# Designing a nanobody against XisI

The target is the XisI protein from Roseofilum: MATLEHLRSAVIQILEELYHYNTSRQEKDVFSEIILDKERDHYLLLDVGWKGKQYIYDSFIHMDIKDGKIWVQRNFTDVDLGEKLAAMGVKKQDIVLGLHSPFIRQFSDYGGV

The starting nanobody, numbered sequentially along its chain, is: QVQLQESGGGSVQAGGSLKLSCAASGRPLSAYAIGWFRQAPGQDREFVATIGVVGIPNYADSVKGRFTISRDNAKNTGYLQMNSLKPEDTAVYYCAAGPIGFLTSPGDYDYWGQGTQVTVSS

The two are predicted to dock like this:
């Protein structure tokens, strides 16, 4: 109970900060969207819209919580999400870099699952 | 519960500098956004600066380029470096902590210090 709520809080705090930052700098016709699915524990931050003639649809952060672990599925930012989560008290073994193969994960301080 | 205590206030001439500290106890400050607010007599609390868990600072327009917010999680302390001070900066400065960074309303912050006086003379 306390552990799952802590994981959710950590993920949400990071995404909300980035969401508000992106919204404050938002280009015309490109909008940041935040998706917090607490029922299934899927957490996304994405941009949607148009930059001139180019359609933008870019889910640039995606984190899941499953089996007591935070999975970093996509990180197209220069923020080290693993370090931020760890600084918030999430054990490194409970952070899985899902964007790396299971083989590559063996060589990191984060969880291997 | 996190408890916050400001220090570093005082009197300084216009053009001078001060560095405020916000020491936290009870809970790690690393789990919170840190905000600085100020209140002059007869005024509402005014946003000054915030830095969240991601580390993206946000400043009020009136202090951009002059003030720098930072944090040292190892010391459980937040800071506000105030340069090029003006008489208009005279106020009680409050440190605050909340869950979400970048936000500028006092209502976004759950925990508050007791304040430290900053006085800038002409």
């Amino acid at each position: 109970m306390a552990t799952l709520e802590h994981l959710r809080s950590a993920v949400i705090q990071i995404l909300e900060e980035l969401y508000h930052y992106n919204t404050s700098r938002q280009e015309k016709d490109v909008f940041s969207e935040i998706i917090l699915d607490k029922e299934r524990d899927h957490y996304l931050l994405l941009d949607v819209g148009w930059k001139g003639k180019q359609y933008i649809y870019d889910s640039f952060i995606h984190m899941d919580i499953k089996d007591g672990k935070i999975w970093v599925q996509r990180n197209f930012t220069d923020v080290d999400l693993g370090e931020k989560l760890a600084a918030m008290g999430v054990k490194k073994q409970d952070i899985v870099l899902g964007l790396h193969s299971p083989f590559i994960r063996q060589f990191s301080d984060y969880g291997g699952v | 519960q996190v408890q916050l205590q400001e220090s570093g206030g005082g009197s300084v001439q216009a053009g001078g500098s001060l560095k405020l500290s916000c020491a936290a106890s009870g809970r790690p400050l690393s789990a919170y956004a840190i905000g600085w607010f100020r209140q002059a007599p007869g005024q509402d609390r005014e946003f000054v600066a915030t830095i969240g868990v991601v580390g993206i600072p946000n400043y009020a327009d009136s202090v951009k380029g002059r003030f720098t917010i930072s944090r040292d999680n190892a010391k459980n302390t937040g800071y506000l470096q105030m340069n090029s001070l003006k008489p208009e900066d005279t106020a009680v400065y409050y440190c605050a902590a909340g869950p979400i960074g970048f936000l500028t309303s006092p209502g976004d912050y759950d925990y508050w210090g007791q304040g430290t006086q900053v006085t800038v003379s002409s």

Every structure and change in binding described here is a prediction, not a measurement.

## S30R + G55F

The starting nanobody is our template. Its S30, in CDR1, hydrogen-bonds to the backbone of target A87, and the backbone of G55, in CDR2, bonds to target E17. What happens when both become bulky?

Result: Predicted affinity is much lower, so the template stays. R30 rests against target M88, F55 only grazes E17 and K84, and neither keeps its hydrogen bond. Both positions may need compact residues.

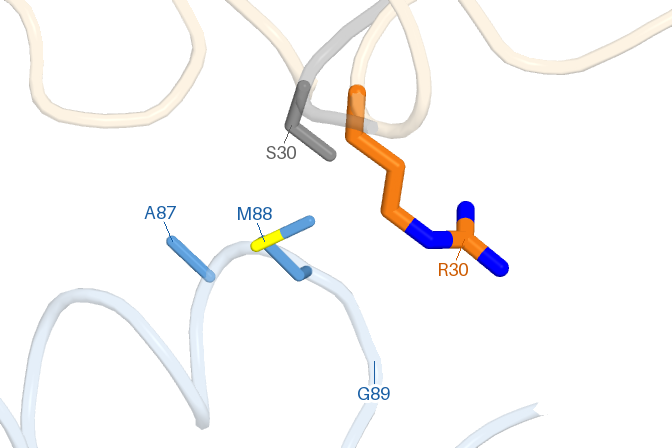
S30R near target A87, M88 and G89, with the old side chain gray, the new one orange and target residues blue. Throughout, dashed lines are the polar contacts of just the one model drawn; the text counts only contacts that most of the models share.

## V54A + F102L

In CDR2, V54 nestles among target I14, E17, L18 and V79, its backbone bonding to E17 and K84. In CDR3, F102 lies against target H20, Y21 and S24. How do smaller hydrophobic residues fare?

Result: This mutant is far less likely to bind, by the model, and is set aside. It cannot be placed reliably on the target. Both mutations remove nonpolar surface, which may leave these patches underfilled.

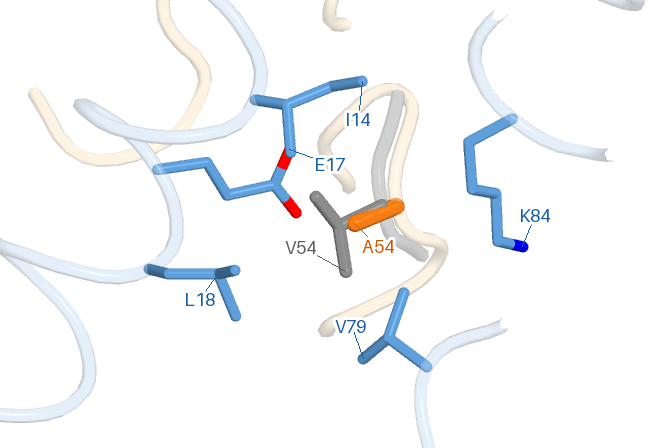
V54A overlaid on the template's pose, with target I14, E17, L18, V79 and K84.

## G55R + P99T

The nanobody's G55 bonds through its backbone to target E17, while P99 in CDR3 just brushes target Q13. What do arginine and threonine bring?

Result: The pair is expected to hurt badly and is dropped. No dependable binding position emerges. Arginine could in principle pair with E17, but glycine permits backbone shapes that other residues resist, and CDR2 may rely on that.

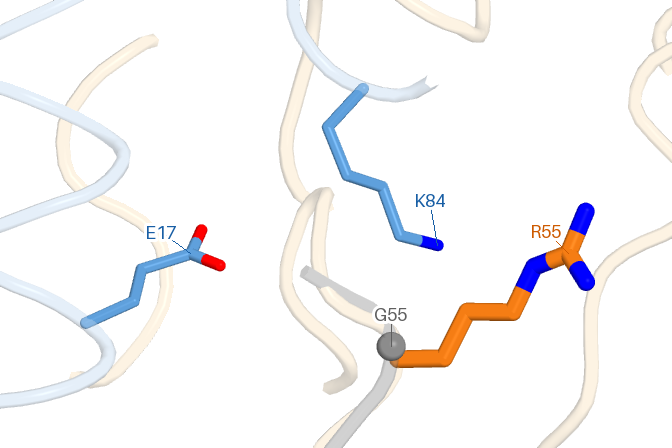
G55R beside target E17 and K84.

## A31R + V53I

A31 in CDR1 makes a backbone hydrogen bond to target Q13. V53 in CDR2 sits against target Q13, I14 and M88, its backbone bonding to E17. What follows from lengthening both?

Result: The mutant is predicted to bind more weakly, and the template stands. I53 keeps valine's contacts, but R31 loses the Q13 bond and only skims target H6, Q13 and M88. The nanobody's I56 also loses its backbone bond to E17, suggesting that CDR2 shifts.

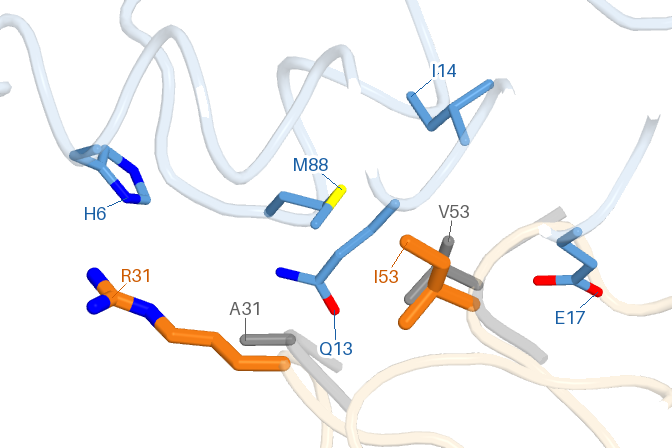
V53I and A31R with target H6, Q13, I14, E17 and M88.

## S30R + F102L

The template's S30 bonds to the backbone of target A87, and F102 covers target H20, Y21 and S24. How do arginine and leucine behave together?

Result: We get what is expected to be a much weaker binder, with no trustworthy placement, and keep neither mutation. Each has also appeared in another poor pairing, but never alone, so we cannot divide the blame.

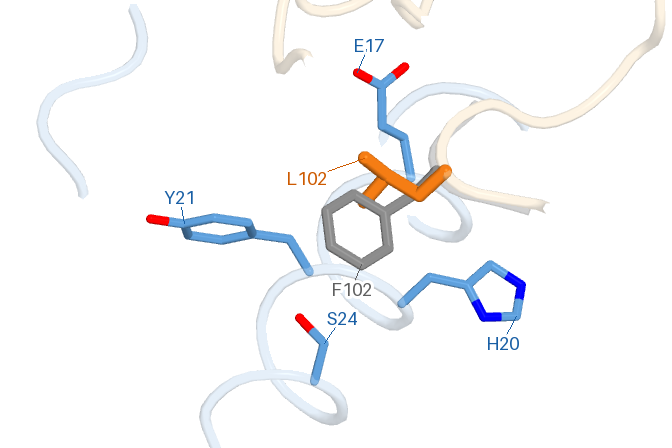
F102L with target E17, H20, Y21 and S24.

## S30N + A31L

In CDR1, S30 bonds to the backbone of target A87, and the backbone of A31 bonds to target Q13. What about an amide at the first position and leucine at the second?

Result: Predicted affinity is higher, and this mutant becomes the template. Both hydrogen bonds survive, and L31 adds contact with target H6 and M88. Nonpolar packing against methionine is a plausible source of the gain, though asparagine may contribute too.

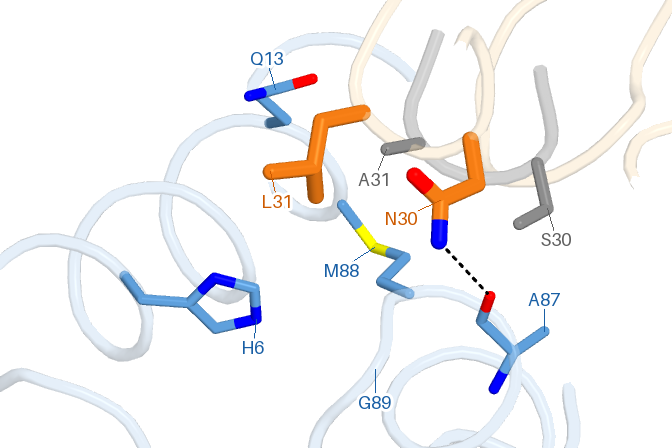
A31L and S30N with target H6, Q13, A87, M88 and G89.

## L31F + V53Y

The nanobody's L31 touches target H6 and M88 and bonds to Q13. V53 meets target Q13, I14 and M88 and bonds to E17. How do aromatic rings suit these sites?

Result: Binding is predicted to be far weaker, so we keep the template. F31 retains only H6. Y53 gains a hydrogen bond to Q13 but leaves I14, and the nanobody's I56 loses its bond to E17. That bond also vanished in the V53I mutant, hinting that extra bulk here displaces CDR2.

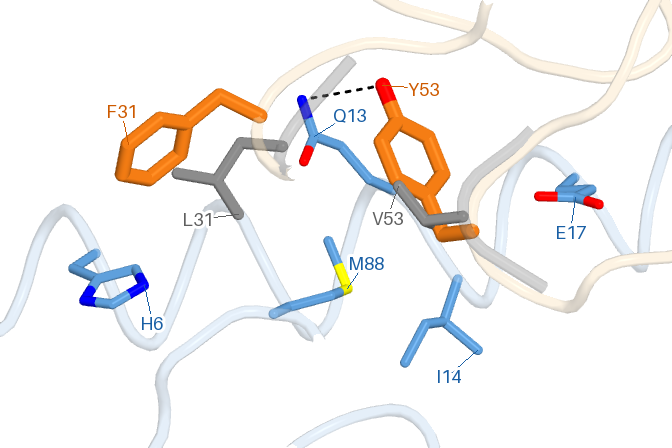
V53Y and L31F with target H6, Q13, I14, E17 and M88.

## G52Y + V54H

G52 in CDR2 has only glancing contact with target E17, whereas V54 fits among target I14, E17, L18 and V79. What if both carry rings?

Result: The model makes binding much less likely and leaves the arrangement unresolved, so neither mutation is kept. Histidine is bigger and more polar than valine, probably a poor match for this largely hydrophobic patch, and tyrosine may crowd the loop.

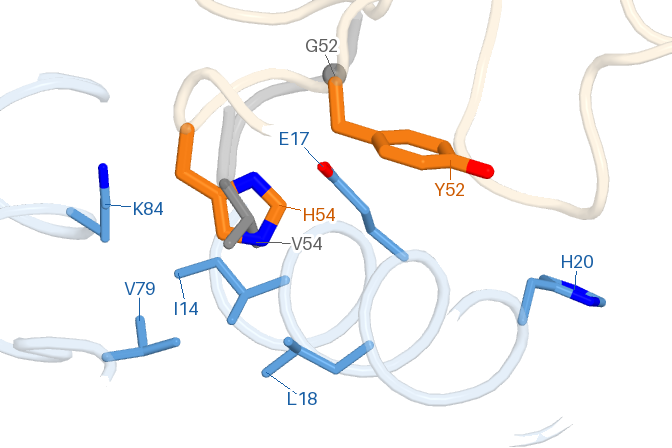
V54H and G52Y overlaid on the template's pose, with target I14, E17, L18, H20, V79 and K84.

## I100F + L103G

In CDR3, I100 leans on target E16 and L103 on target H20. What comes of enlarging one side chain and removing the other?

Result: Predicted affinity falls steeply, and the template is unchanged. F100 meets Q13 instead of E16, and G103 makes no lasting contact. The nanobody's I56 gains packing with E17, but F102 loses S24. CDR3 probably grips this helix less well.

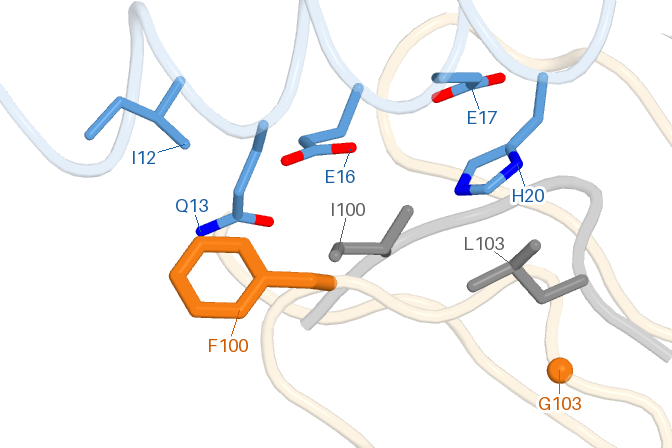
I100F and L103G with target I12, Q13, E16, E17 and H20.

## G52T + F102Y

The nanobody's G52 lies lightly against target E17, and F102 spans target H20, Y21 and S24. What does a hydroxyl-bearing residue do at each?

Result: These mutations are expected to hurt greatly and are discarded. The model settles on no convincing complex. Threonine may crowd a place suited to glycine, or tyrosine's hydroxyl may be awkward to bury.

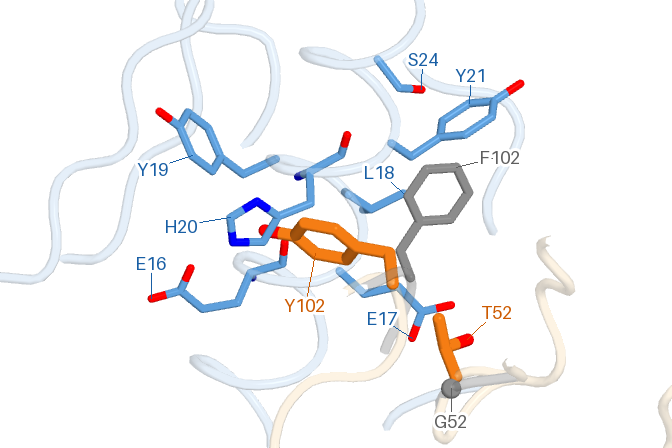
F102Y and G52T overlaid on the template's pose, with target E16 through Y21 and S24.

## F102W + L103Y

The template's F102 contacts target H20, Y21 and S24, with L103 also against H20. How do larger aromatics compare?

Result: The mutant is expected to be a far weaker binder and is not adopted. Yet W102 keeps the same partners, Y103 adds a hydrogen bond to H20, and the nanobody's N30 gains contact with target M88. The contacts do not explain this loss.

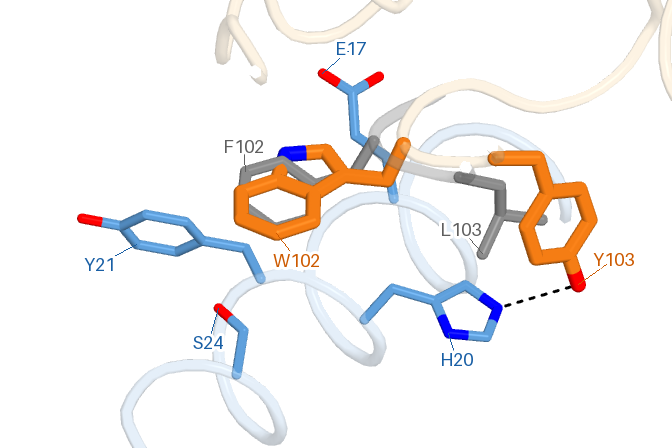
F102W and L103Y with target E17, H20, Y21 and S24.

## V54W + G101Y

The nanobody's V54 occupies the patch formed by target I14, E17, L18 and V79, while G101 in CDR3 scarcely reaches E17. What is the effect of a large ring at each?

Result: Predicted affinity drops sharply, with no credible docking, and the template remains. Mutants with smaller, more polar and larger residues at 54 have all fared poorly. That suggests a fit tailored to valine, although each carried a second mutation.

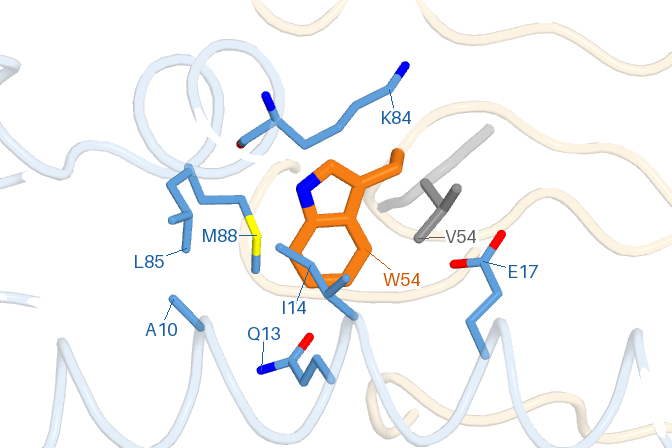
V54W overlaid on the template's pose, with target A10, Q13, I14, E17, K84, L85 and M88.

## I56P + G101D

I56 in CDR2 rests on target Y21 and bonds through its backbone to target E17, which the nanobody's G101 merely skims. What do proline and aspartate change?

Result: By the model, binding is far less likely and its geometry uncertain, so we leave both behind. Proline has no backbone NH to donate, and aspartate brings negative charge near E17. Either could disrupt the bonding around that glutamate.

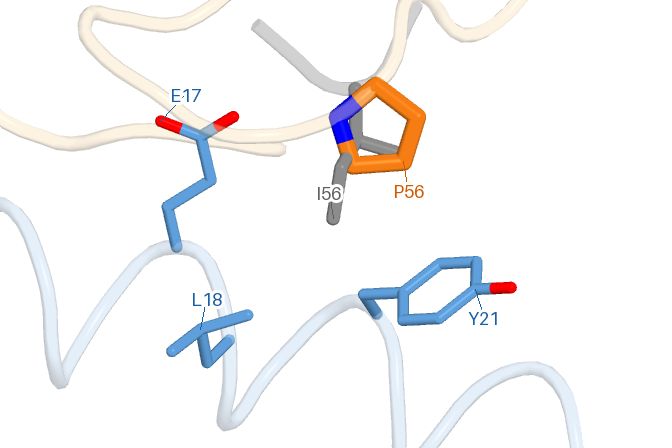
I56P overlaid on the template's pose, with target E17, L18 and Y21.

## I100M + F102Y

In CDR3, I100 touches target E16, and F102 touches target H20, Y21 and S24. How does a flexible methionine work alongside tyrosine?

Result: This mutant is predicted to bind much more weakly and is passed over. M100 reaches both Q13 and E16, and the nanobody's N30 and I56 gain packing with M88 and E17, respectively. However, Y102 holds only H20, which L103 no longer touches. Losing that CDR3 coverage probably outweighs the additions.

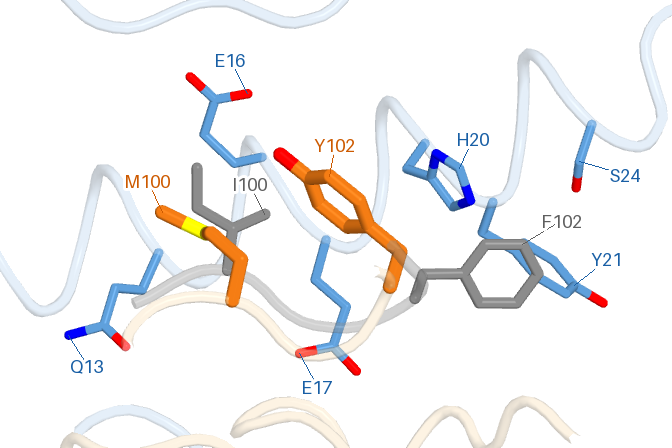
F102Y and I100M with target Q13, E16, E17, H20, Y21 and S24.

## L31V + P99T

The template's L31 lies against target H6 and M88, with a backbone bond to Q13, which P99 in CDR3 only grazes. What do two β-branched residues do?

Result: The pair is expected to help, and the mutant becomes the template. V31 keeps M88 but gives up H6 and the Q13 bond, while T99 still just grazes Q13, so the contacts do not account for the gain. Threonine's presence here suggests that G55R was the main trouble in their earlier pairing.

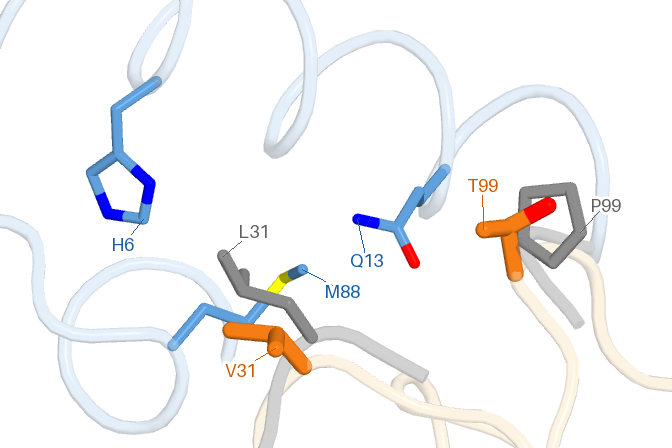
L31V and P99T with target H6, Q13 and M88.

## V54A + I100K

The nanobody's V54 packs among target I14, E17, L18 and V79, and I100 lies against target E16. What happens with a shorter side chain at 54 and a positive charge at 100?

Result: Predicted affinity is much lower, and the template holds. The model offers no reliable complex, so there is no evidence of a salt bridge from lysine to E16. Alanine may again leave the hydrophobic patch underfilled.

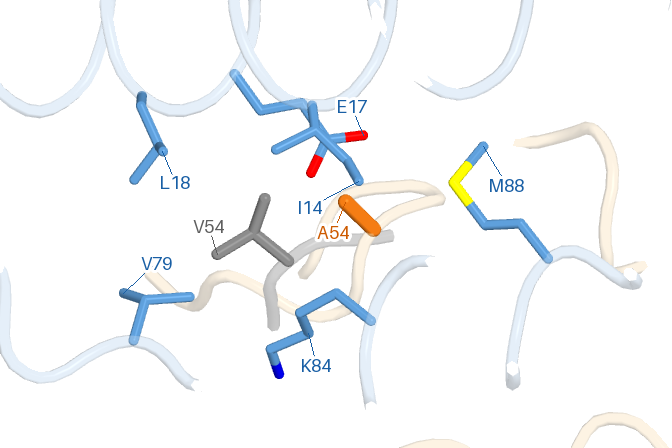
V54A with target I14, E17, L18, V79, K84 and M88.

## What the target wants from a binder

The best design carries S30N + A31V + P99T. It is predicted to bind more tightly than the starting nanobody, and its interface is modelled with confidence.

Its sequence is: QVQLQESGGGSVQAGGSLKLSCAASGRPLNVYAIGWFRQAPGQDREFVATIGVVGIPNYADSVKGRFTISRDNAKNTGYLQMNSLKPEDTAVYYCAAGTIGFLTSPGDYDYWGQGTQVTVSS

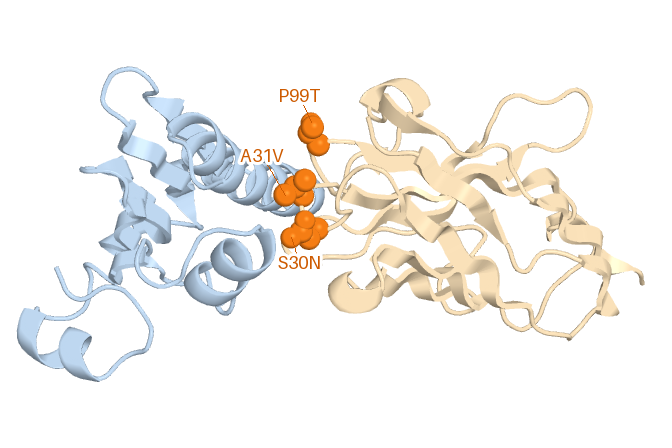
The final complex, with the target pale blue, the binder pale orange and side chains that differ from the start as orange spheres.

The predictions favor a compact CDR2 whose backbone, from V53 through I56, hydrogen-bonds to target E17. Valine suits 53, against target Q13, I14 and M88, and 54, against I14, L18 and V79. Glycines are best left at 52 and 55, with I56 on target Y21.

In CDR3, they favor hydrophobic side chains along the target helix: I100 on E16, F102 across H20, Y21 and S24, and L103 on H20. Every mutant replacing F102 or G101 fares poorly, while 99 accepts threonine.

CDR1 offers room for change. The model prefers a small polar residue at 30, bonding to the backbone of target A87, and a modest aliphatic one at 31, against target M88.

The predictions argue against arginine at 30 or 31, bulky rings in CDR2, proline at 56, and trading existing packing for new contacts. Because all mutations come in pairs, these preferences at single positions remain inferences.